Designing a minibinder against the kinase RsbW

The target is RsbW, a serine/threonine-protein kinase from Roseobacteraceae, and the binder is an 88-residue miniprotein.

Target sequence: MPDMPDQRPTLALAFDFASTPAEVRGALGRVARGLDGIGWDAETRGAVELALAEALNNIVEHAYGGAPDGRIHLTLDATAGSADLVIRDSGGAMPGHRLPAGAPVDPEARGDLPEGGFGWYLIRRLASHLSYRRTEGCNRLEIHMRRADHAGGGAE

Starting binder: LSEKTKRRTIIVRFPKGSDFEDEKTFKLFKDVVQDVYNTSFKSERFPMPKLGILPPDEEGRKRIVLRGDIDVEELKKRFPEVEIEVLE

The site on the target is mostly helical. It includes nonpolar side chains such as Pro21, Leu50, Phe118 and Leu122, charged ones such as Arg25, Glu54 and Arg125, and loop residues around Pro104 and Leu113. All structures and outcomes here come from computation, not from experiment. Each step makes substitutions in the working design, the best binder so far, and is compared with it.

Step 1. Problem: What does I53L, in the binder's second strand, do to predicted binding? Solution: Predicted binding is stronger. Ile53 packs against the target's Phe118. Leu53 keeps that contact, reaches the target's Pro104 and forms a backbone-to-backbone hydrogen bond with its Val105. Leucine branches farther from the backbone than isoleucine, which may let the strand settle against this loop. I53L enters the working design.

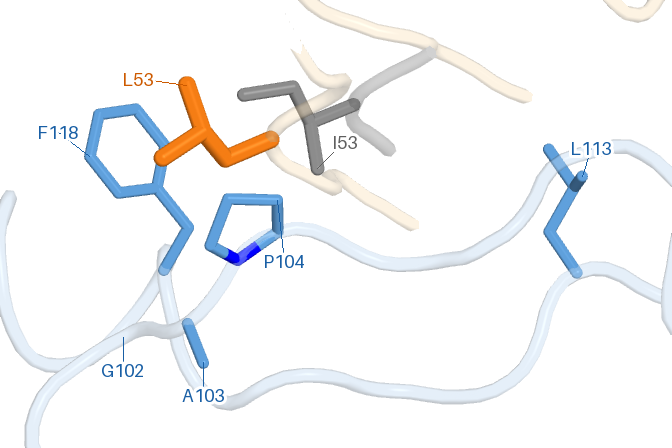
I53L near the target's Pro104, Leu113 and Phe118, with the old side chain gray, the new one orange and target residues blue. In every panel, a dashed line is a polar contact in that particular model; a bond that most other predictions lack is treated as absent in the text.

Step 2. Problem: How does the binder respond to N38D+P47Q, in its first helix and the following loop? Solution: Predicted affinity increases. Neither Asn38 nor Pro47 holds a steady target contact, and Gln47 gains none. Asp38 sits near the target's Glu49, a pairing of like charges that would normally be unfavorable. The binder's Phe46 does gain packing on the target's Arg25, perhaps because the loop is freer without proline, but the contacts leave the gain largely unexplained. Both substitutions are kept.

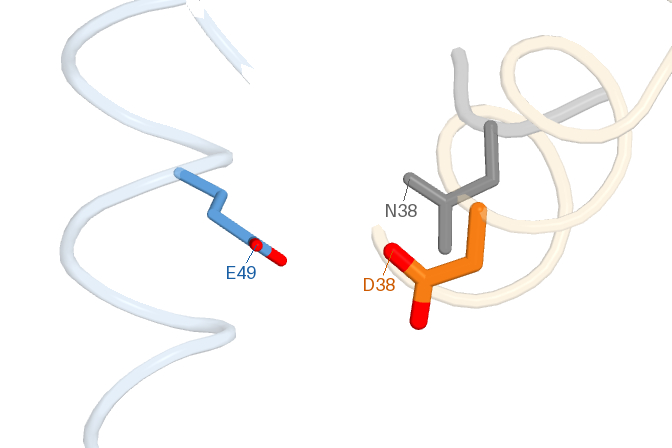
N38D beside the target's Glu49.

Step 3. Problem: What follows from V32I+M48F, in the same helix and loop? Solution: Computed binding stays about level. Binder position 32 makes no lasting target contact with either side chain. Phe48 retains the methionine's packing on the target's Pro21, Val24 and Asn57 and adds Val60, while the binder's Tyr37 loses the target's Ala53. The ring appears to fit, without a net benefit. The working design is unchanged.

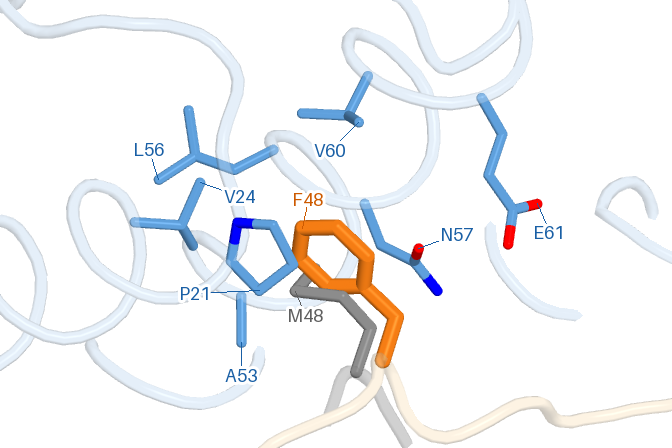
M48F among the target's Pro21, Val24, Asn57 and Val60.

Step 4. Problem: F41Q+L53P alters the binder's first helix and second strand. How does it fare? Solution: Predicted affinity is much the same. Gln41 keeps the backbone hydrogen bond to the target's Arg25 and the packing on Leu28, exchanging contact with Ala53 for a hydrogen bond to the Arg25 backbone. Pro53 still lies on the target's Phe118 but meets Leu113 instead of Pro104. These trades may roughly cancel, and neither substitution is kept.

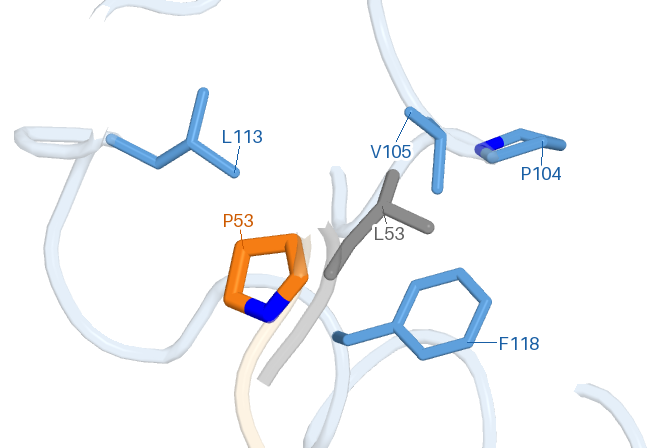
L53P near the target's Pro104, Val105, Leu113 and Phe118.

Step 5. Problem: What is the effect of F46Y+M48L, both in the loop before the binder's second strand? Solution: Computed binding goes up. Tyr46 packs on the target's Pro21 and Arg25, as Phe46 does. Leu48 keeps the target's Pro21, Val24 and Asn57 and adds Val60. The binder's Phe41 shifts from the target's Ala53 toward Arg25 and Gly29, and the binder's Val65 gains the target's Pro114. The loop may seat better overall, though Phe48 also reaches Val60 in step 3 with no gain. Neither substitution can be credited alone, and both go forward.

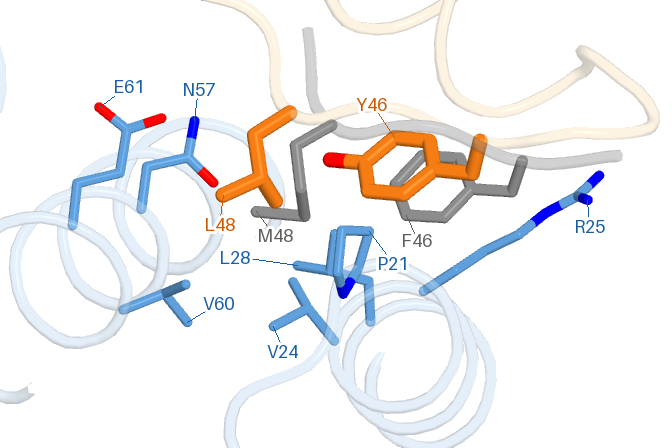
F46Y+M48L against the target's Pro21, Val24, Arg25, Asn57 and Val60.

Step 6. Problem: Does R67Q, in the binder's third strand, alter predicted affinity? Solution: It makes little difference. Arg67 only grazes the target's Leu113, and Gln67 has no steady partner. The binder's Lys50 and Val65 lose their packing on the target's Leu113 and Pro114, which suggests this edge contributes little. Arg67 stays.

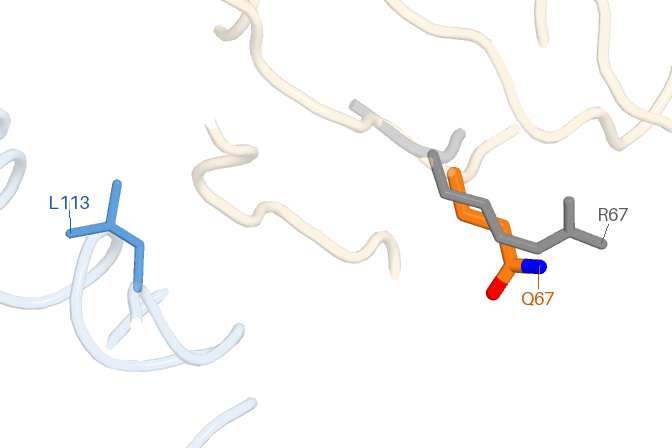
R67Q beside the target's Leu113.

Step 7. Problem: What happens with Q34N+L51V, which shortens side chains in the binder's first helix and second strand? Solution: Predicted binding is weaker. Gln34 hydrogen-bonds to the backbone of the target's Gly46 and packs on Gly46 and Leu50, whereas Asn34 hardly reaches them. Leu51 rests on the target's Phe118 and Leu122, but Val51 only brushes Glu54, Phe118 and Gly119. The binder's Lys30 and Ile64 also lose the target's Leu50 and Phe118, respectively. Lost reach at either position could be responsible, and the pair is dropped.

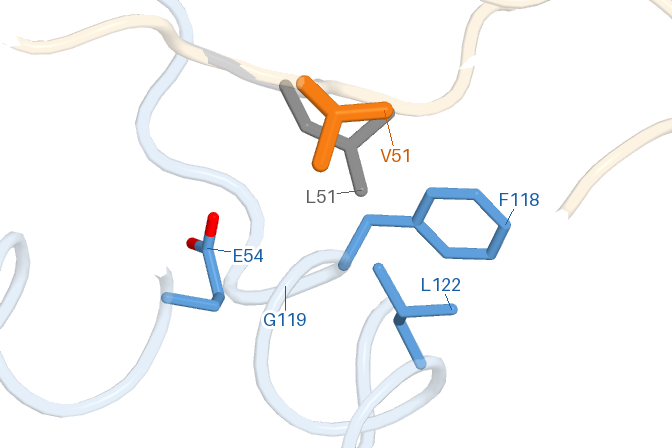
L51V near the target's Glu54, Phe118, Gly119 and Leu122.

Step 8. Problem: How does F20A+Y46L, in two separate binder loops, compare with the working design? Solution: Predicted affinity decreases sharply. Phe20 packs on the target's Phe118 and Tyr121, with backbone hydrogen bonds to Tyr121 and Arg125. Ala20 keeps only the bond to Arg125. Leu46 retains the target's Arg25 but trades Pro21 for Ala22. The binder's Glu21 also loses its bond to the target's Tyr121, and its Lys30 comes off the target's Leu50. Breaking up the aromatic cluster at position 20 is a plausible cause, although it is not tested alone. Both rings stay.

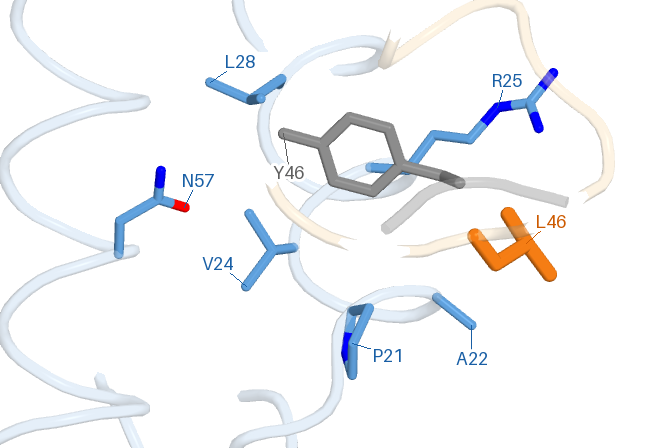
Y46L near the target's Pro21, Ala22 and Arg25.

Step 9. Problem: What does S43T do in the loop after the binder's first helix? Solution: Computed binding is essentially unchanged. Serine and threonine both hydrogen-bond to the target's Arg25 through their backbone, so the added methyl group probably has little to contribute. Ser43 is retained.

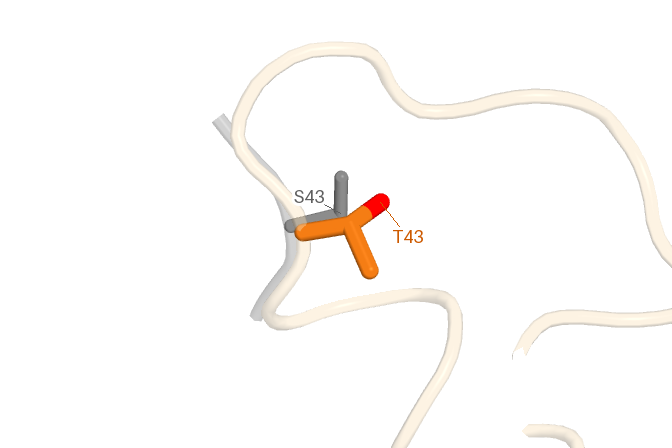
S43T, with no target residue close enough to be drawn.

Step 10. Problem: E21L+Y37H changes a binder loop and the first helix. What results? Solution: Predicted affinity holds about steady. Leu21 cannot make the hydrogen bond from Glu21 to the target's Tyr121, and it only skims Tyr121 and Arg125. His37 preserves the tyrosine's hydrogen bond to the target's Glu54 and its packing on Leu50, while leaning on Glu54 in place of Ala53. Another polar ring seems able to serve here, and the Glu21 bond looks dispensable. Neither substitution is adopted.

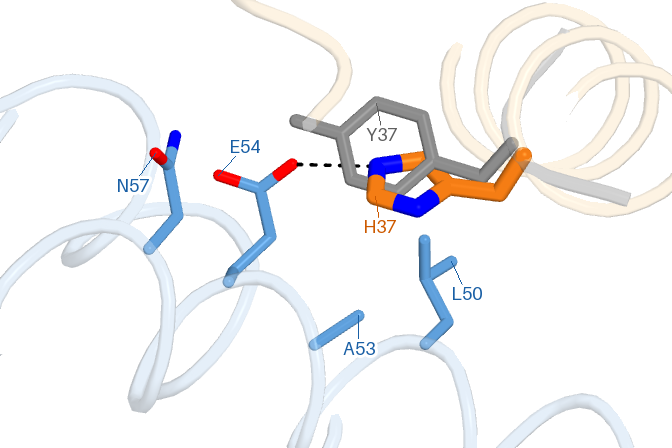
Y37H beside the target's Leu50, Ala53 and Glu54.

Step 11. Problem: What comes of E23Q+L54K, in the binder's first helix and second strand? Solution: There is no clear change in predicted binding. Gln23 gives up the salt bridge from Glu23 to the target's Arg125 and touches the terminal Glu156 instead. Leu54 has only slight contact with the target's Pro104 and Val105, and Lys54 has no steady contact. Water may compete with the salt bridge, limiting its worth. The working design stands.

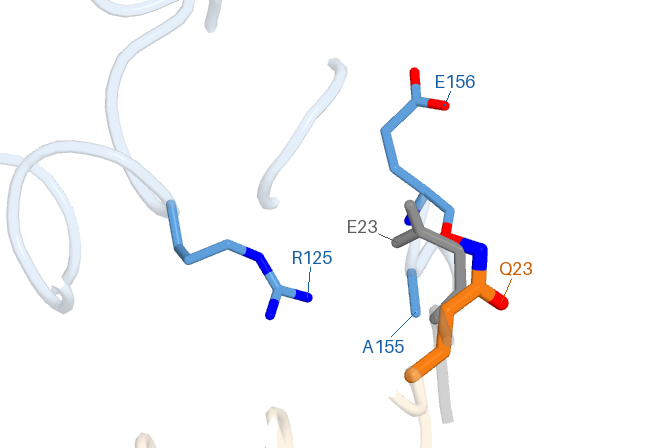
E23Q near the target's Arg125 and Glu156.

Step 12. Problem: How does E21R+Q34D, which alters charges in a binder loop and the first helix, turn out? Solution: Computed binding goes down steeply. Arg21 loses the hydrogen bond to the target's Tyr121 and puts positive charge near Arg125. Asp34 is shorter than glutamine, cannot donate its hydrogen bond to the target's Gly46, and barely meets Gly46 or Leu50. The binder's Lys30 again loses the target's Leu50. Since step 10 tolerates losing the Glu21 bond and step 7 also replaces Gln34, position 34 is a likely contributor, though repulsion at Arg21 may add to the cost. Both are discarded.

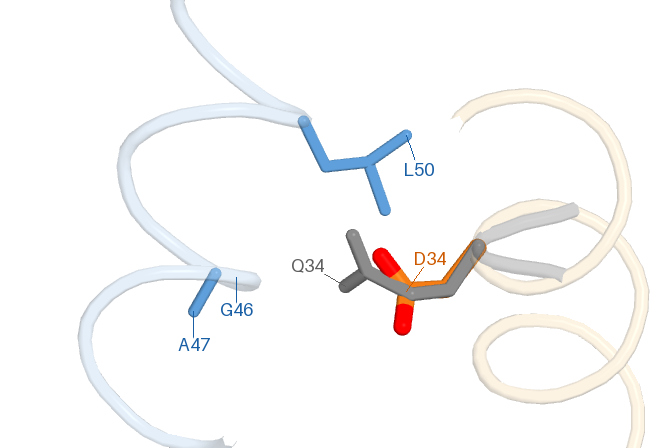
Q34D beside the target's Gly46, Ala47 and Leu50.

Step 13. Problem: What is the outcome of L48F+R67N, in a binder loop and the third strand? Solution: Predicted affinity remains about the same. Phe48 covers the target's Pro21, Val24, Asn57 and Val60, as leucine does, and extends to Glu61. Asn67 loses the arginine's faint contact with the target's Leu113. As in step 3, extra bulk at position 48 brings no evident advantage, so the pair is set aside.

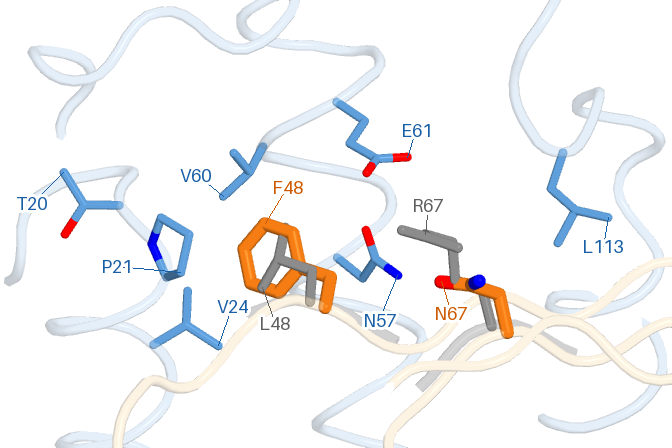
L48F+R67N with the target's Pro21, Val24, Asn57, Val60, Glu61 and Leu113.

Step 14. Problem: F29A+L53N replaces nonpolar residues in the binder's first helix and second strand. What happens? Solution: Computed binding hardly moves. Ala29 loses the phenylalanine's packing on the target's Phe118 and Leu122. Asn53 keeps the target's Phe118 but loses Pro104 and the backbone bond to Val105. The binder's Lys30 and Leu51 gain the target's Leu122 and Gly119, respectively, which may partly compensate. The contacts do not fully explain this tolerance, which cautions against treating those gained in step 1 as essential. Neither substitution is kept.

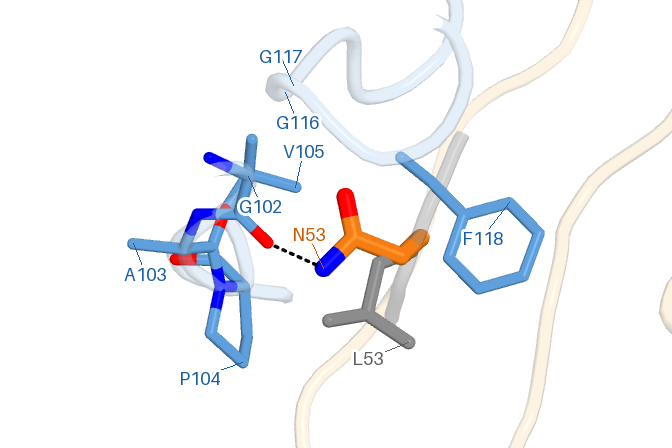
L53N near the target's Pro104, Val105 and Phe118.

Step 15. Problem: What does K42Y, at the end of the binder's first helix, do? Solution: Predicted binding is about as strong as before. Lysine and tyrosine both just graze the target's Arg25, so this side chain probably lies too far out to matter. Lys42 remains.

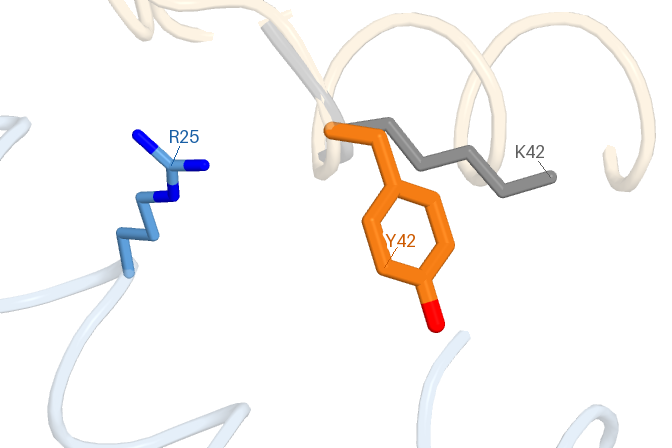
K42Y beside the target's Arg25.

Step 16. Problem: How does L51F, in the binder's second strand, affect the complex? Solution: Predicted affinity shows no real change. Phe51 keeps the leucine's packing on the target's Phe118 and Leu122 and adds Glu54 and Gly119, but the binder's Ile64 loses the target's Phe118. The ring may gain about as much as it displaces. Leu51 stays.

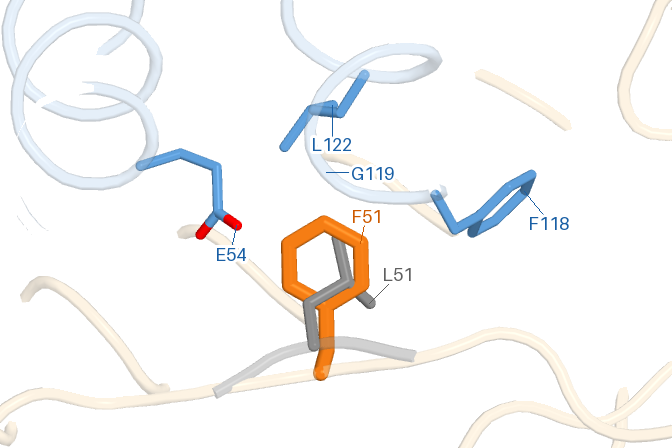
L51F among the target's Glu54, Phe118, Gly119 and Leu122.

The best design overall is the one from step 5, carrying N38D+F46Y+P47Q+M48L+I53L. Its predicted binding is far stronger than that of the start, and its interface is modelled with confidence.

Final binder: LSEKTKRRTIIVRFPKGSDFEDEKTFKLFKDVVQDVYDTSFKSERYQLPKLGLLPPDEEGRKRIVLRGDIDVEELKKRFPEVEIEVLE

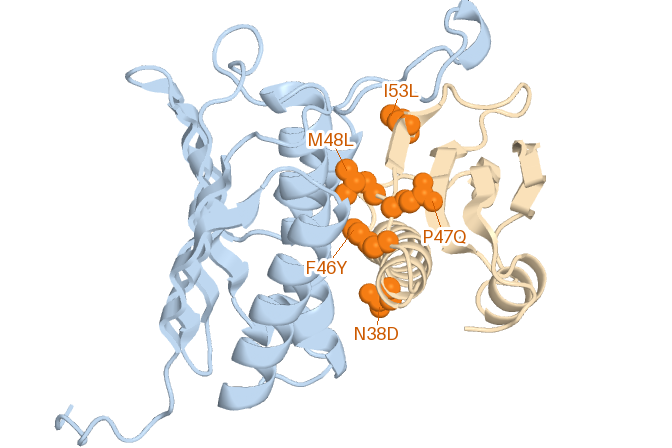
The whole final complex, with the target pale blue, the binder pale orange and side chains that differ from the start shown as orange spheres.

The predictions favor a binder that covers the target's Phe118, Tyr121 and Leu122 with large nonpolar side chains: an aromatic ring at binder position 20, leucine or phenylalanine at 51, and the untested Phe26 alongside. Leucine is preferred to isoleucine at 53, although proline and asparagine are tolerated in pairs. On the target's Pro21, Val24 and Arg25 surface, the favored combination is binder Tyr46 with Leu48, and more bulk at 48 adds nothing evident. Between these patches, binder position 34 appears to need glutamine's reach and hydrogen-bond donor for the target's Gly46, while 37 suits a polar ring that bonds to the target's Glu54.

Binder positions 42, 43 and 67 are indifferent to the substitutions tried, and the salt bridge from 23 seems optional. The predictions argue against shortening 34 and 51 together, removing the rings at 20 and 46 together, or combining Arg21 with Asp34. Each of these also pulls the binder's Lys30 off the target's Leu50, so that packing looks worth preserving.